# Substitutions in a minibinder against the CBM20 domain of cyclomaltodextrin glucanotransferase

The binder covers a surface made mostly of loops, where aromatic and aliphatic side chains lie among asparagines and glutamines. This surface belongs to the target, the starch-binding CBM20 domain of Niallia circulans cyclomaltodextrin glucanotransferase.

Target sequence: VLSGDQVSVRFVVNNATTALGQNVYLTGSVSELGNWDPAKAIGPMYNQVVYQYPNWYYDVSVPAGKTIEFKFLKKQGSTVTWEGGSNHTFTAPSSGTATINVNWQP

Starting binder, 85 residues: MEELRKFLEKRLPDYEFVVEELPGKNYNYDSGIPASPYHIQVDIRKPGEEVKMLNIQVDREVDEEYLEKIKDAVVEKVKKFLAQQ

Computed backbone of the complex, before any changes:
Amino acid sequence: VLSGDQVSVRFVVNNATTALGQNVYLTGSVSELGNWDPAKAIGPMYNQVVYQYPNWYYDVSVPAGKTIEFKFLKKQGSTVTWEGGSNHTFTAPSSGTATINVNWQP
Amino acid sequence: MEELRKFLEKRLPDYEFVVEELPGKNYNYDSGIPASPYHIQVDIRKPGEEVKMLNIQVDREVDEEYLEKIKDAVVEKVKKFLAQQ
Repeated sequence: VLSGDQVSVRFVVNNATTALGQNVYLTGSVSELGNWDPAKAIGPMYNQVVYQYPNWYYDVSVPAGKTIEFKFLKKQGSTVTWEGGSNHTFTAPSSGTATINVNWQP
Repeated sequence: MEELRKFLEKRLPDYEFVVEELPGKNYNYDSGIPASPYHIQVDIRKPGEEVKMLNIQVDREVDEEYLEKIKDAVVEKVKKFLAQQ
């Protein structure tokens, strides 16, 4: 992988049901995912067309070849609810694109 | 968007709504080009039931004038969506 290269990754979380006015967001260990700061989390994620509610997705350009930890969260007004369990992890490909499909961990 | 939420509740009193105008991007994932920079997300629920979500693509940022123009069409899209559930 060349230094500074970016690849597009489609993040998919399944079975993430939400309350009225609540949406799913994504954050993680790279600046492109907001460096774990819920105020900088990517979102609201999409839930129609390619995947449908209660499944959510979002395409993010991330460093190629990088091992990335990430987690989803739900925001409703100023209230943040983090996904449970351990962080998800993956290594971005050196080129091309990737789709990472996981389930919401209560 | 409070005005639209109230209008929906008046027209469909059996349902609860939350309405958000969301910045548009990535609704056309086949090409990677956004189909519209603007959309309205309508969260819909009968009390005691699961939330349903409808996203409505709009032509521009929603102000008072545009809202008056589209609000009946929004209600009709919501009704059609609910009839198909």

The target site comprises loop residues T18 to Q22, P44, Y46 to Y51 and Y53, and strand residues N23, W56 and Y57. All structures and binding outcomes here are computed predictions, not experimental measurements. Each variant is compared with its parent, the best design up to that point.

## 1. Q57→P

Q57→P, in the binder's third strand, is expected to enhance affinity slightly. The starting design cannot be placed reliably on the target, and the proline makes no consistent contact, so contacts do not explain the gain. This variant becomes the parent.

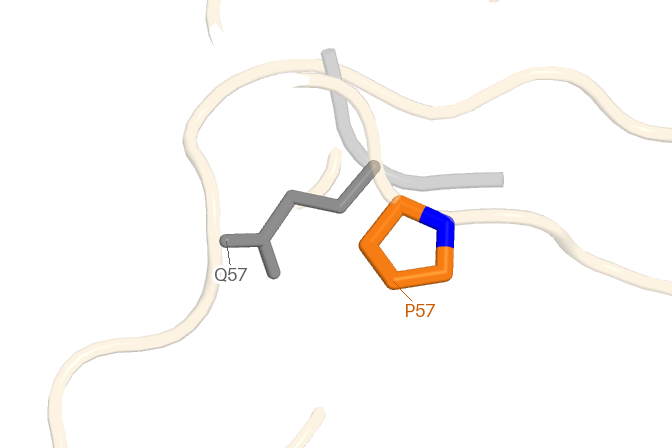
Q57→P, with the old side chain gray and the new one orange; target residues, blue in close-ups, are too distant to appear here. Only one of the repeated predictions is pictured each time, with dashes for its possible hydrogen bonds; some don't hold up in repeat predictions, and the text doesn't count them.

## 2. N28→L, R45→G, M53→N

With N28→L, R45→G and M53→N, predicted binding is essentially unchanged. The loop leucine reaches target S8 and S61, while glycine in the second strand gives up most of the contact with target L20. In the third strand, asparagine still lies against target Y53 and W56 and adds a hydrogen bond to N47. The binder shifts, and its Q41 and N55 lose their bonds to target N47. Gains and losses may cancel, and the parent is retained.

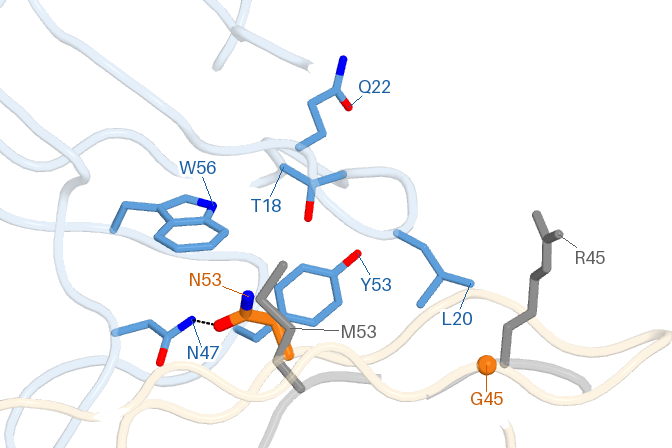
M53→N and R45→G, with target L20, N47, Y53 and W56.

## 3. K25→S, N26→D, D43→M, V51→I

Predicted binding is weaker after K25→S, N26→D, D43→M and V51→I. In the parent, binder N26 hydrogen-bonds to target Y46, binder D43 bonds to the target G21 backbone, and binder V51 rests on target A19 and L20. The variant has no dependable placement and is discarded. Methionine cannot replace the aspartate's bond, a possible cause that this combination does not isolate.

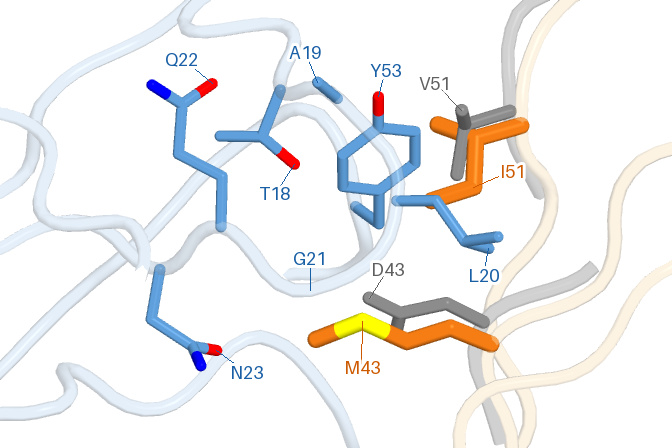
D43→M and V51→I, with target T18 to N23 and Y53.

## 4. M53→N

On its own, M53→N is expected to reduce affinity. The methionine lies against target Y53 and W56, whereas the variant's position is uncertain. A short amide probably covers these rings less well, which the accompanying changes in variant 2 may have offset. The parent stands.

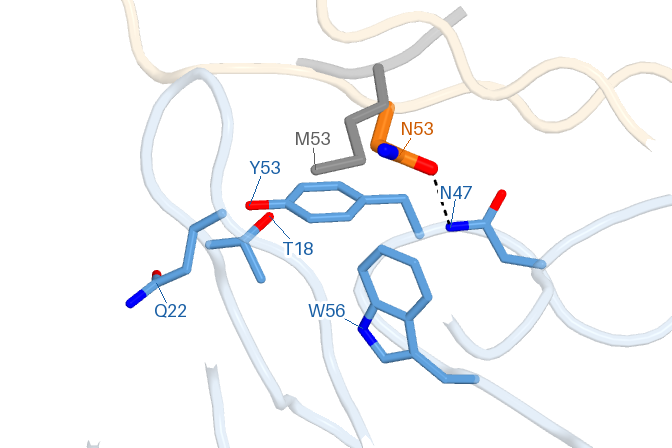
M53→N, with target N47, Y53 and W56.

## 5. K25→E, Y29→F

Two loop substitutions, K25→E and Y29→F, make predicted binding stronger. The lysine has no stable partner, but glutamate fits against target Y46, V49 and Y57, hydrogen-bonding to the V49 backbone and to Y57. A carboxylate plausibly suits this niche because it accepts bonds from backbone amides and tyrosine hydroxyls. Phenylalanine meets target R10 and D59, where tyrosine only grazes R10. Both substitutions are carried forward, their separate contributions unresolved.

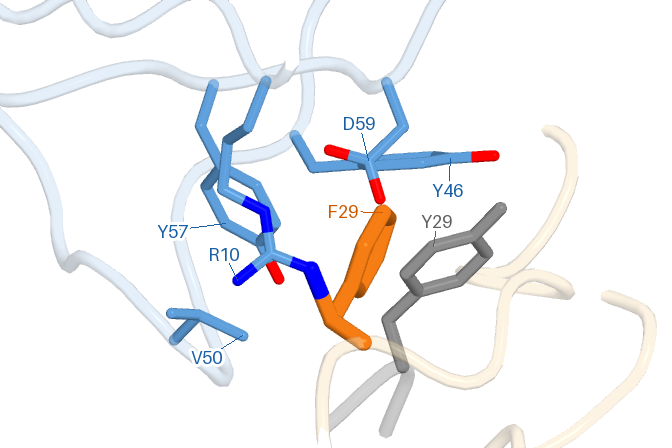
Y29→F, with target R10, Y46, Y57 and D59.

## 6. D43→M

D43→M alone is expected to reduce affinity sharply. From the second strand, the aspartate contacts target L20 and hydrogen-bonds to the G21 backbone; with methionine, no reliable complex emerges. Added hydrophobic surface apparently cannot make up for that bond, and the parent keeps D43.

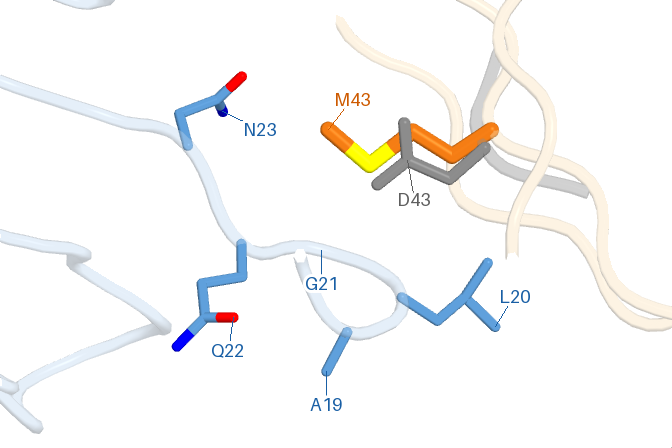
D43→M, with target A19 to N23.

## 7. E21→L, N26→D, I33→L, M53→R

Combining E21→L, N26→D, I33→L and M53→R gives slightly stronger predicted binding. Arginine gives up target W56 but stays against Y53, and it hydrogen-bonds to target N23, N47 and the Q22 backbone. Unlike asparagine, it may be long enough both to cover the ring and to reach several polar groups. Binder D26 turns a marginal contact with target Y46 into a hydrogen bond, while neither leucine engages the target steadily. All four enter the parent.

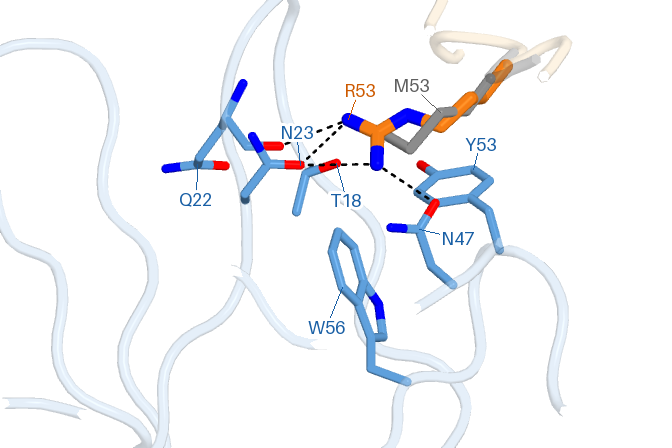
M53→R, with target Q22, N23, N47 and Y53.

## 8. E25→K, F29→Y, H39→Q, R53→N

After E25→K, F29→Y, H39→Q and R53→N, predicted binding is far weaker. The set undoes variant 5, shortens the arginine and replaces binder H39, a second-strand residue that hydrogen-bonds to target Q48. The binder can no longer be positioned with confidence, probably because several polar contacts are disturbed at once. None is kept.

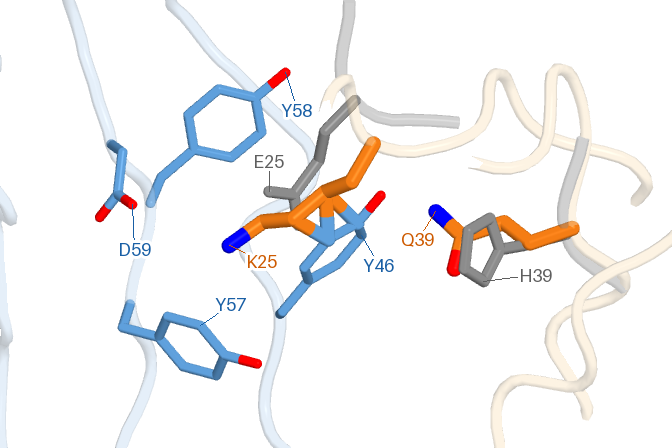
E25→K and H39→Q, with the parent overlaid on the new pose near target Y46 and Y57 to D59.

## 9. P34→L, Q41→S, K46→R

P34→L, Q41→S and K46→R are together expected to enhance affinity. Binder loop positions 34 and 46 have no lasting target contact before or after. Serine in the second strand drops the glutamine's hydrogen bond to target N23, and binder R53 loses its bond to target N47. The contacts leave the improvement unexplained, and all three are carried forward.

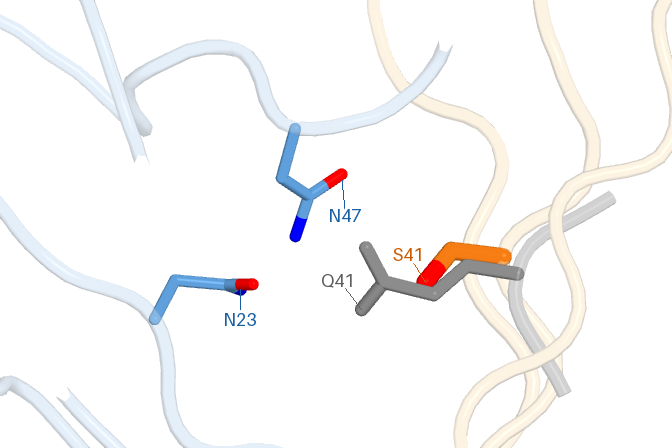
Q41→S, with target N23 and N47.

## 10. D43→Y

Predicted binding is much weaker with D43→Y. The aspartate that meets target L20 and the G21 backbone is gone, and the binding mode becomes uncertain. As with methionine, the inference is that this spot favors a small hydrogen-bond acceptor over a bulky side chain. The parent is unchanged.

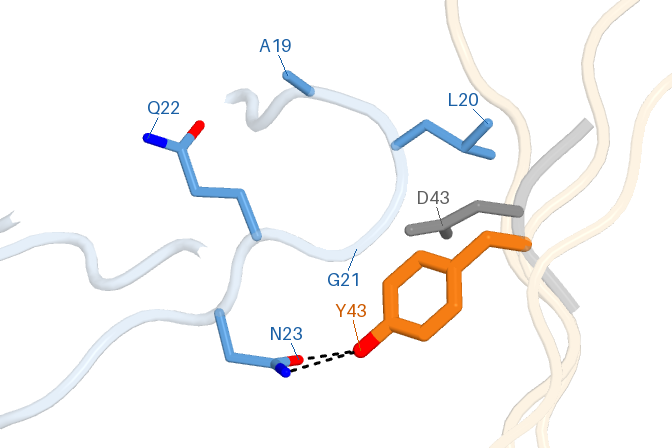
D43→Y, with target A19 to N23.

## 11. E16→V, L22→T, E25→Y

The set E16→V, L22→T and E25→Y is expected to reduce affinity greatly. In the parent's first strand, E16 touches target L20 and L22 touches target P44. Binder E25 bonds to target Y57 and the backbone of Q48, V49 and V50, a network that tyrosine is unlikely to reproduce. The variant lacks a credible placement and is set aside.

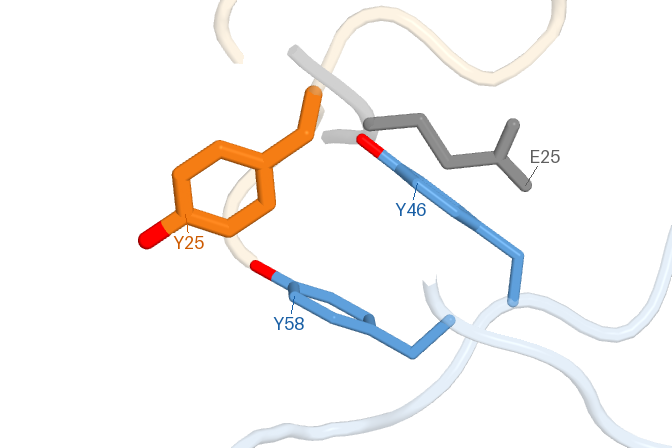
E25→Y, with the parent overlaid on the new pose near target Y46 and Y58.

## 12. V18→R, E25→F, R45→V, R53→T

V18→R, E25→F, R45→V and R53→T leave predicted binding far weaker. In the parent, V18 and R45 both contact target L20, while binder E25 and R53 supply hydrogen bonds. Phenylalanine has no polar group to offer, and threonine lacks arginine's reach. Any of these changes could account for the poorly defined complex, and the parent remains.

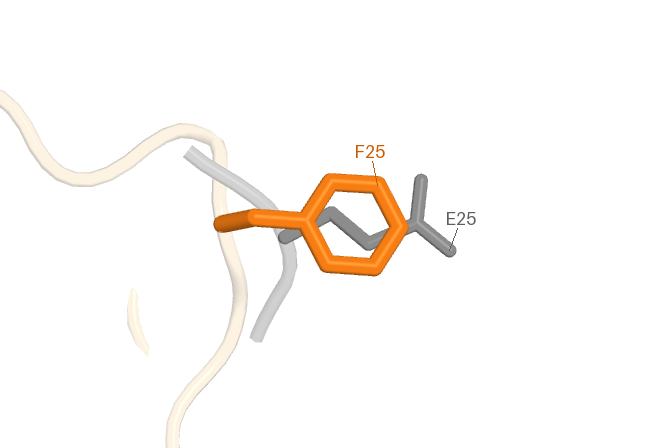
E25→F, with the parent overlaid on the new pose and no target residue near enough to draw.

## 13. E16→V, G24→I, E25→N, N55→L

A large drop in affinity is expected from E16→V, G24→I, E25→N and N55→L. Binder N55, in the third strand, hydrogen-bonds to both the side chain and backbone of target N47, which a leucine side chain cannot do. Asparagine at binder position 25 is shorter than glutamate and uncharged. Both changes may loosen the hold on this target loop. No trustworthy arrangement results, and the variant is dropped.

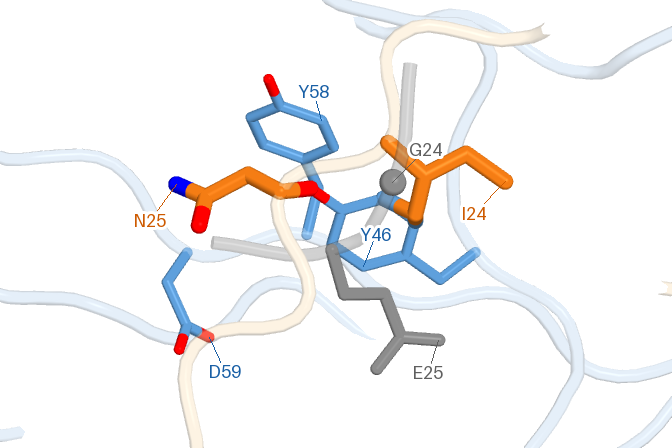
E25→N and G24→I, with the parent overlaid on the new pose near target Y46, Y58 and D59.

## 14. P23→L, G24→S, H39→Q, N55→H

With P23→L, G24→S, H39→Q and N55→H, predicted binding is much weaker. The binder docks differently, and its positions 39 and 55 leave target Q48. The serine and glutamine now bond to the target P44 backbone, and the histidine to target N23, M45 and N47. These new hydrogen bonds apparently do not compensate for the original fit, so the parent is kept.

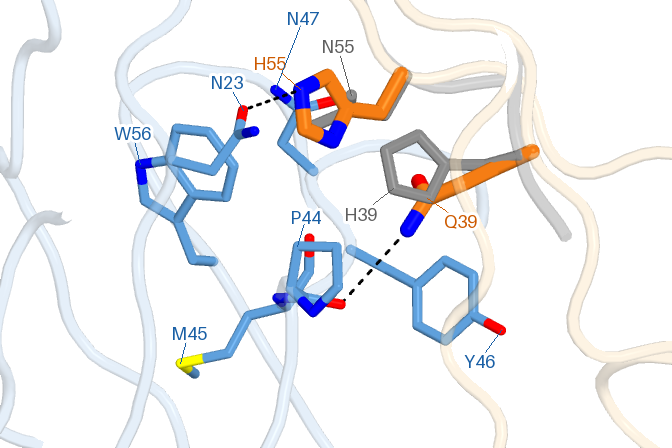
N55→H and H39→Q, with the parent overlaid on the new pose near target N23, P44 to N47 and W56.

## 15. E25→G

E25→G probably weakens predicted binding. Glycine only brushes target Y46 and Q48, and the glutamate's bonds to the target loop backbone and Y57 disappear. Neighboring binder D26 gains hydrogen bonds to target Y46 and Y58, which may cushion the loss. The parent retains E25.

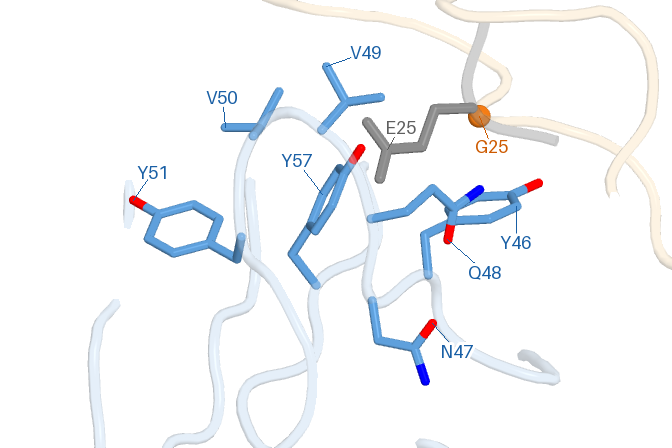
E25→G, with target Y46 to Y51 and Y57.

## 16. V51→I

V51→I is expected to leave affinity about the same. This loop residue still rests on target A19 and L20 and now also reaches Y53, while binder L33 picks up target V49. The site seems to accommodate an extra methyl group without benefiting from it, and valine stays.

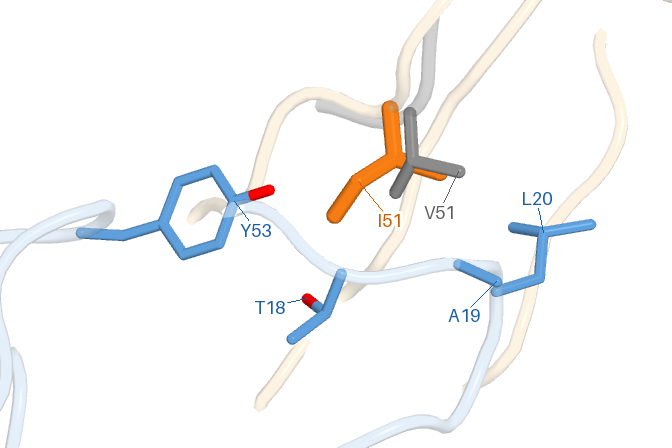
V51→I, with target T18, A19, L20 and Y53.

## 17. V18→Q, P23→L, Y27→F, D43→L

Predicted binding is far weaker for V18→Q, P23→L, Y27→F and D43→L. In the parent, V18 lies against target L20 and G21, and binder Y27 against target V49. Leucine resembles aspartate in shape but cannot supply its bond to the target G21 backbone. That loss fits variants 6 and 10, although the other substitutions may contribute. The variant finds no convincing position and is not adopted.

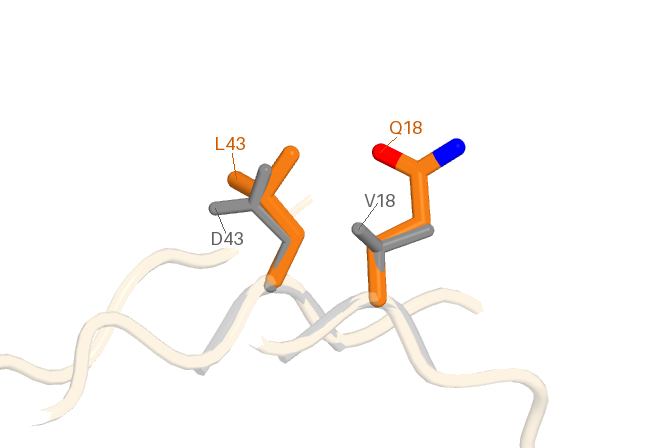
D43→L and V18→Q, with the parent overlaid on the new pose and no target residue within drawing range.

## 18. L4→I, H39→N, D43→M, V51→R

Together, L4→I, H39→N, D43→M and V51→R are expected to reduce affinity severely. Binder L4, in the first helix, has no regular target contact. The other changes alter a partner of target Q48, remove the aspartate beside target G21 and put a charge where valine meets target A19 and L20. The complex is ill defined, as it is with D43→M alone, so little can be inferred about the rest. The parent stands.

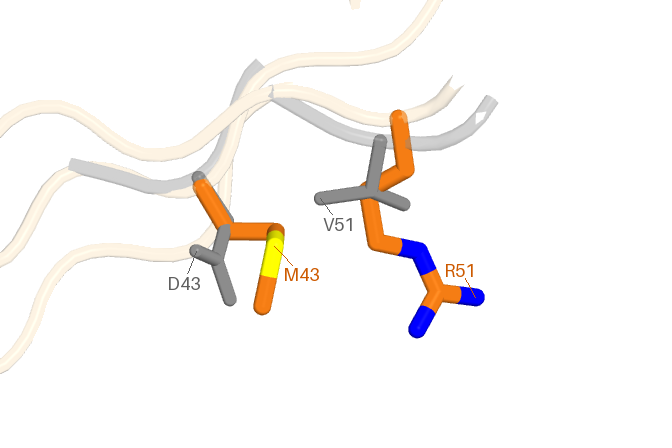
D43→M and V51→R, with the parent overlaid on the new pose and no target residue close enough to show.

## 19. G24→T, E25→H, H39→Y, N55→A

G24→T, E25→H, H39→Y and N55→A yield much weaker predicted binding. Threonine and histidine contact target Y46, but the glutamate's network is lost, along with the bonds from binder H39 to target Q48 and from binder N55 to target N47. Binder D26 also comes close to target D59, where like charges may repel. The variant is not kept.

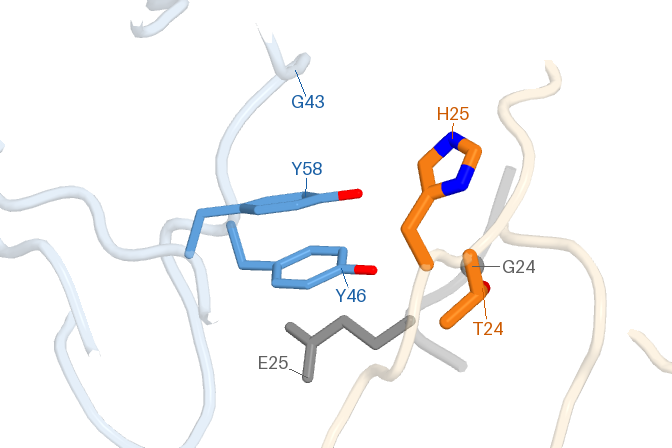
E25→H and G24→T, with the parent overlaid on the new pose near target G43, Y46 and Y58.

## The final design and what the target favors

The best design is variant 9, which carries E21→L, K25→E, N26→D, Y29→F, I33→L, P34→L, Q41→S, K46→R, M53→R and Q57→P. Its predicted binding is far stronger than that of the starting design, and its interface is modelled with moderate confidence.

Final sequence: MEELRKFLEKRLPDYEFVVELLPGEDYNFDSGLLASPYHISVDIRRPGEEVKRLNIPVDREVDEEYLEKIKDAVVEKVKKFLAQQ

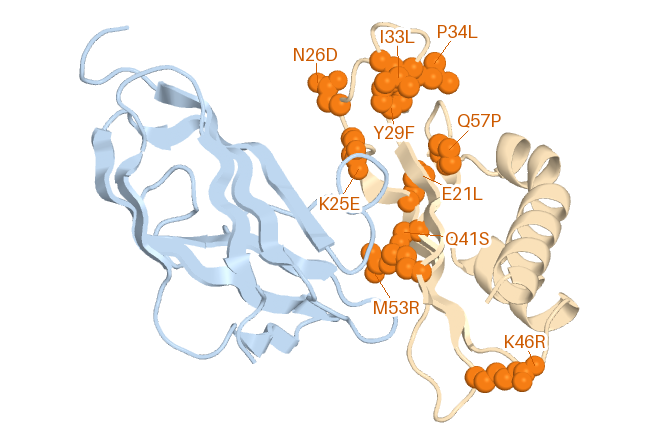
The final complex, with the target pale blue, the binder pale orange and side chains that differ from the start as orange spheres.

The predictions favor acidic side chains that hydrogen-bond to the backbone of two target loops. The clearest case is binder D43 at target G21, where methionine or tyrosine alone is very costly. Binder E25 plays a similar part at target Q48 to V50 and Y57, though the evidence comes mostly from combined substitutions and one uncertain single change.

Around these anchors, the favored binder has a long side chain at position 53, such as arginine, to lie against target Y53 and reach Q22 and N23. It keeps the polar H39 and N55 opposite target Q48 and N47, although neither is tested alone. Aliphatic residues complete the interface: binder V18 and either valine or isoleucine at 51 cover target L20, and binder L22 meets target P44.

The predictions disfavor hydrophobic or aromatic replacements for binder D43, a short polar residue at 53, and disturbing several of the polar contacts at once. Extra contacts do not by themselves bring stronger predicted binding, particularly when the binder moves to make them.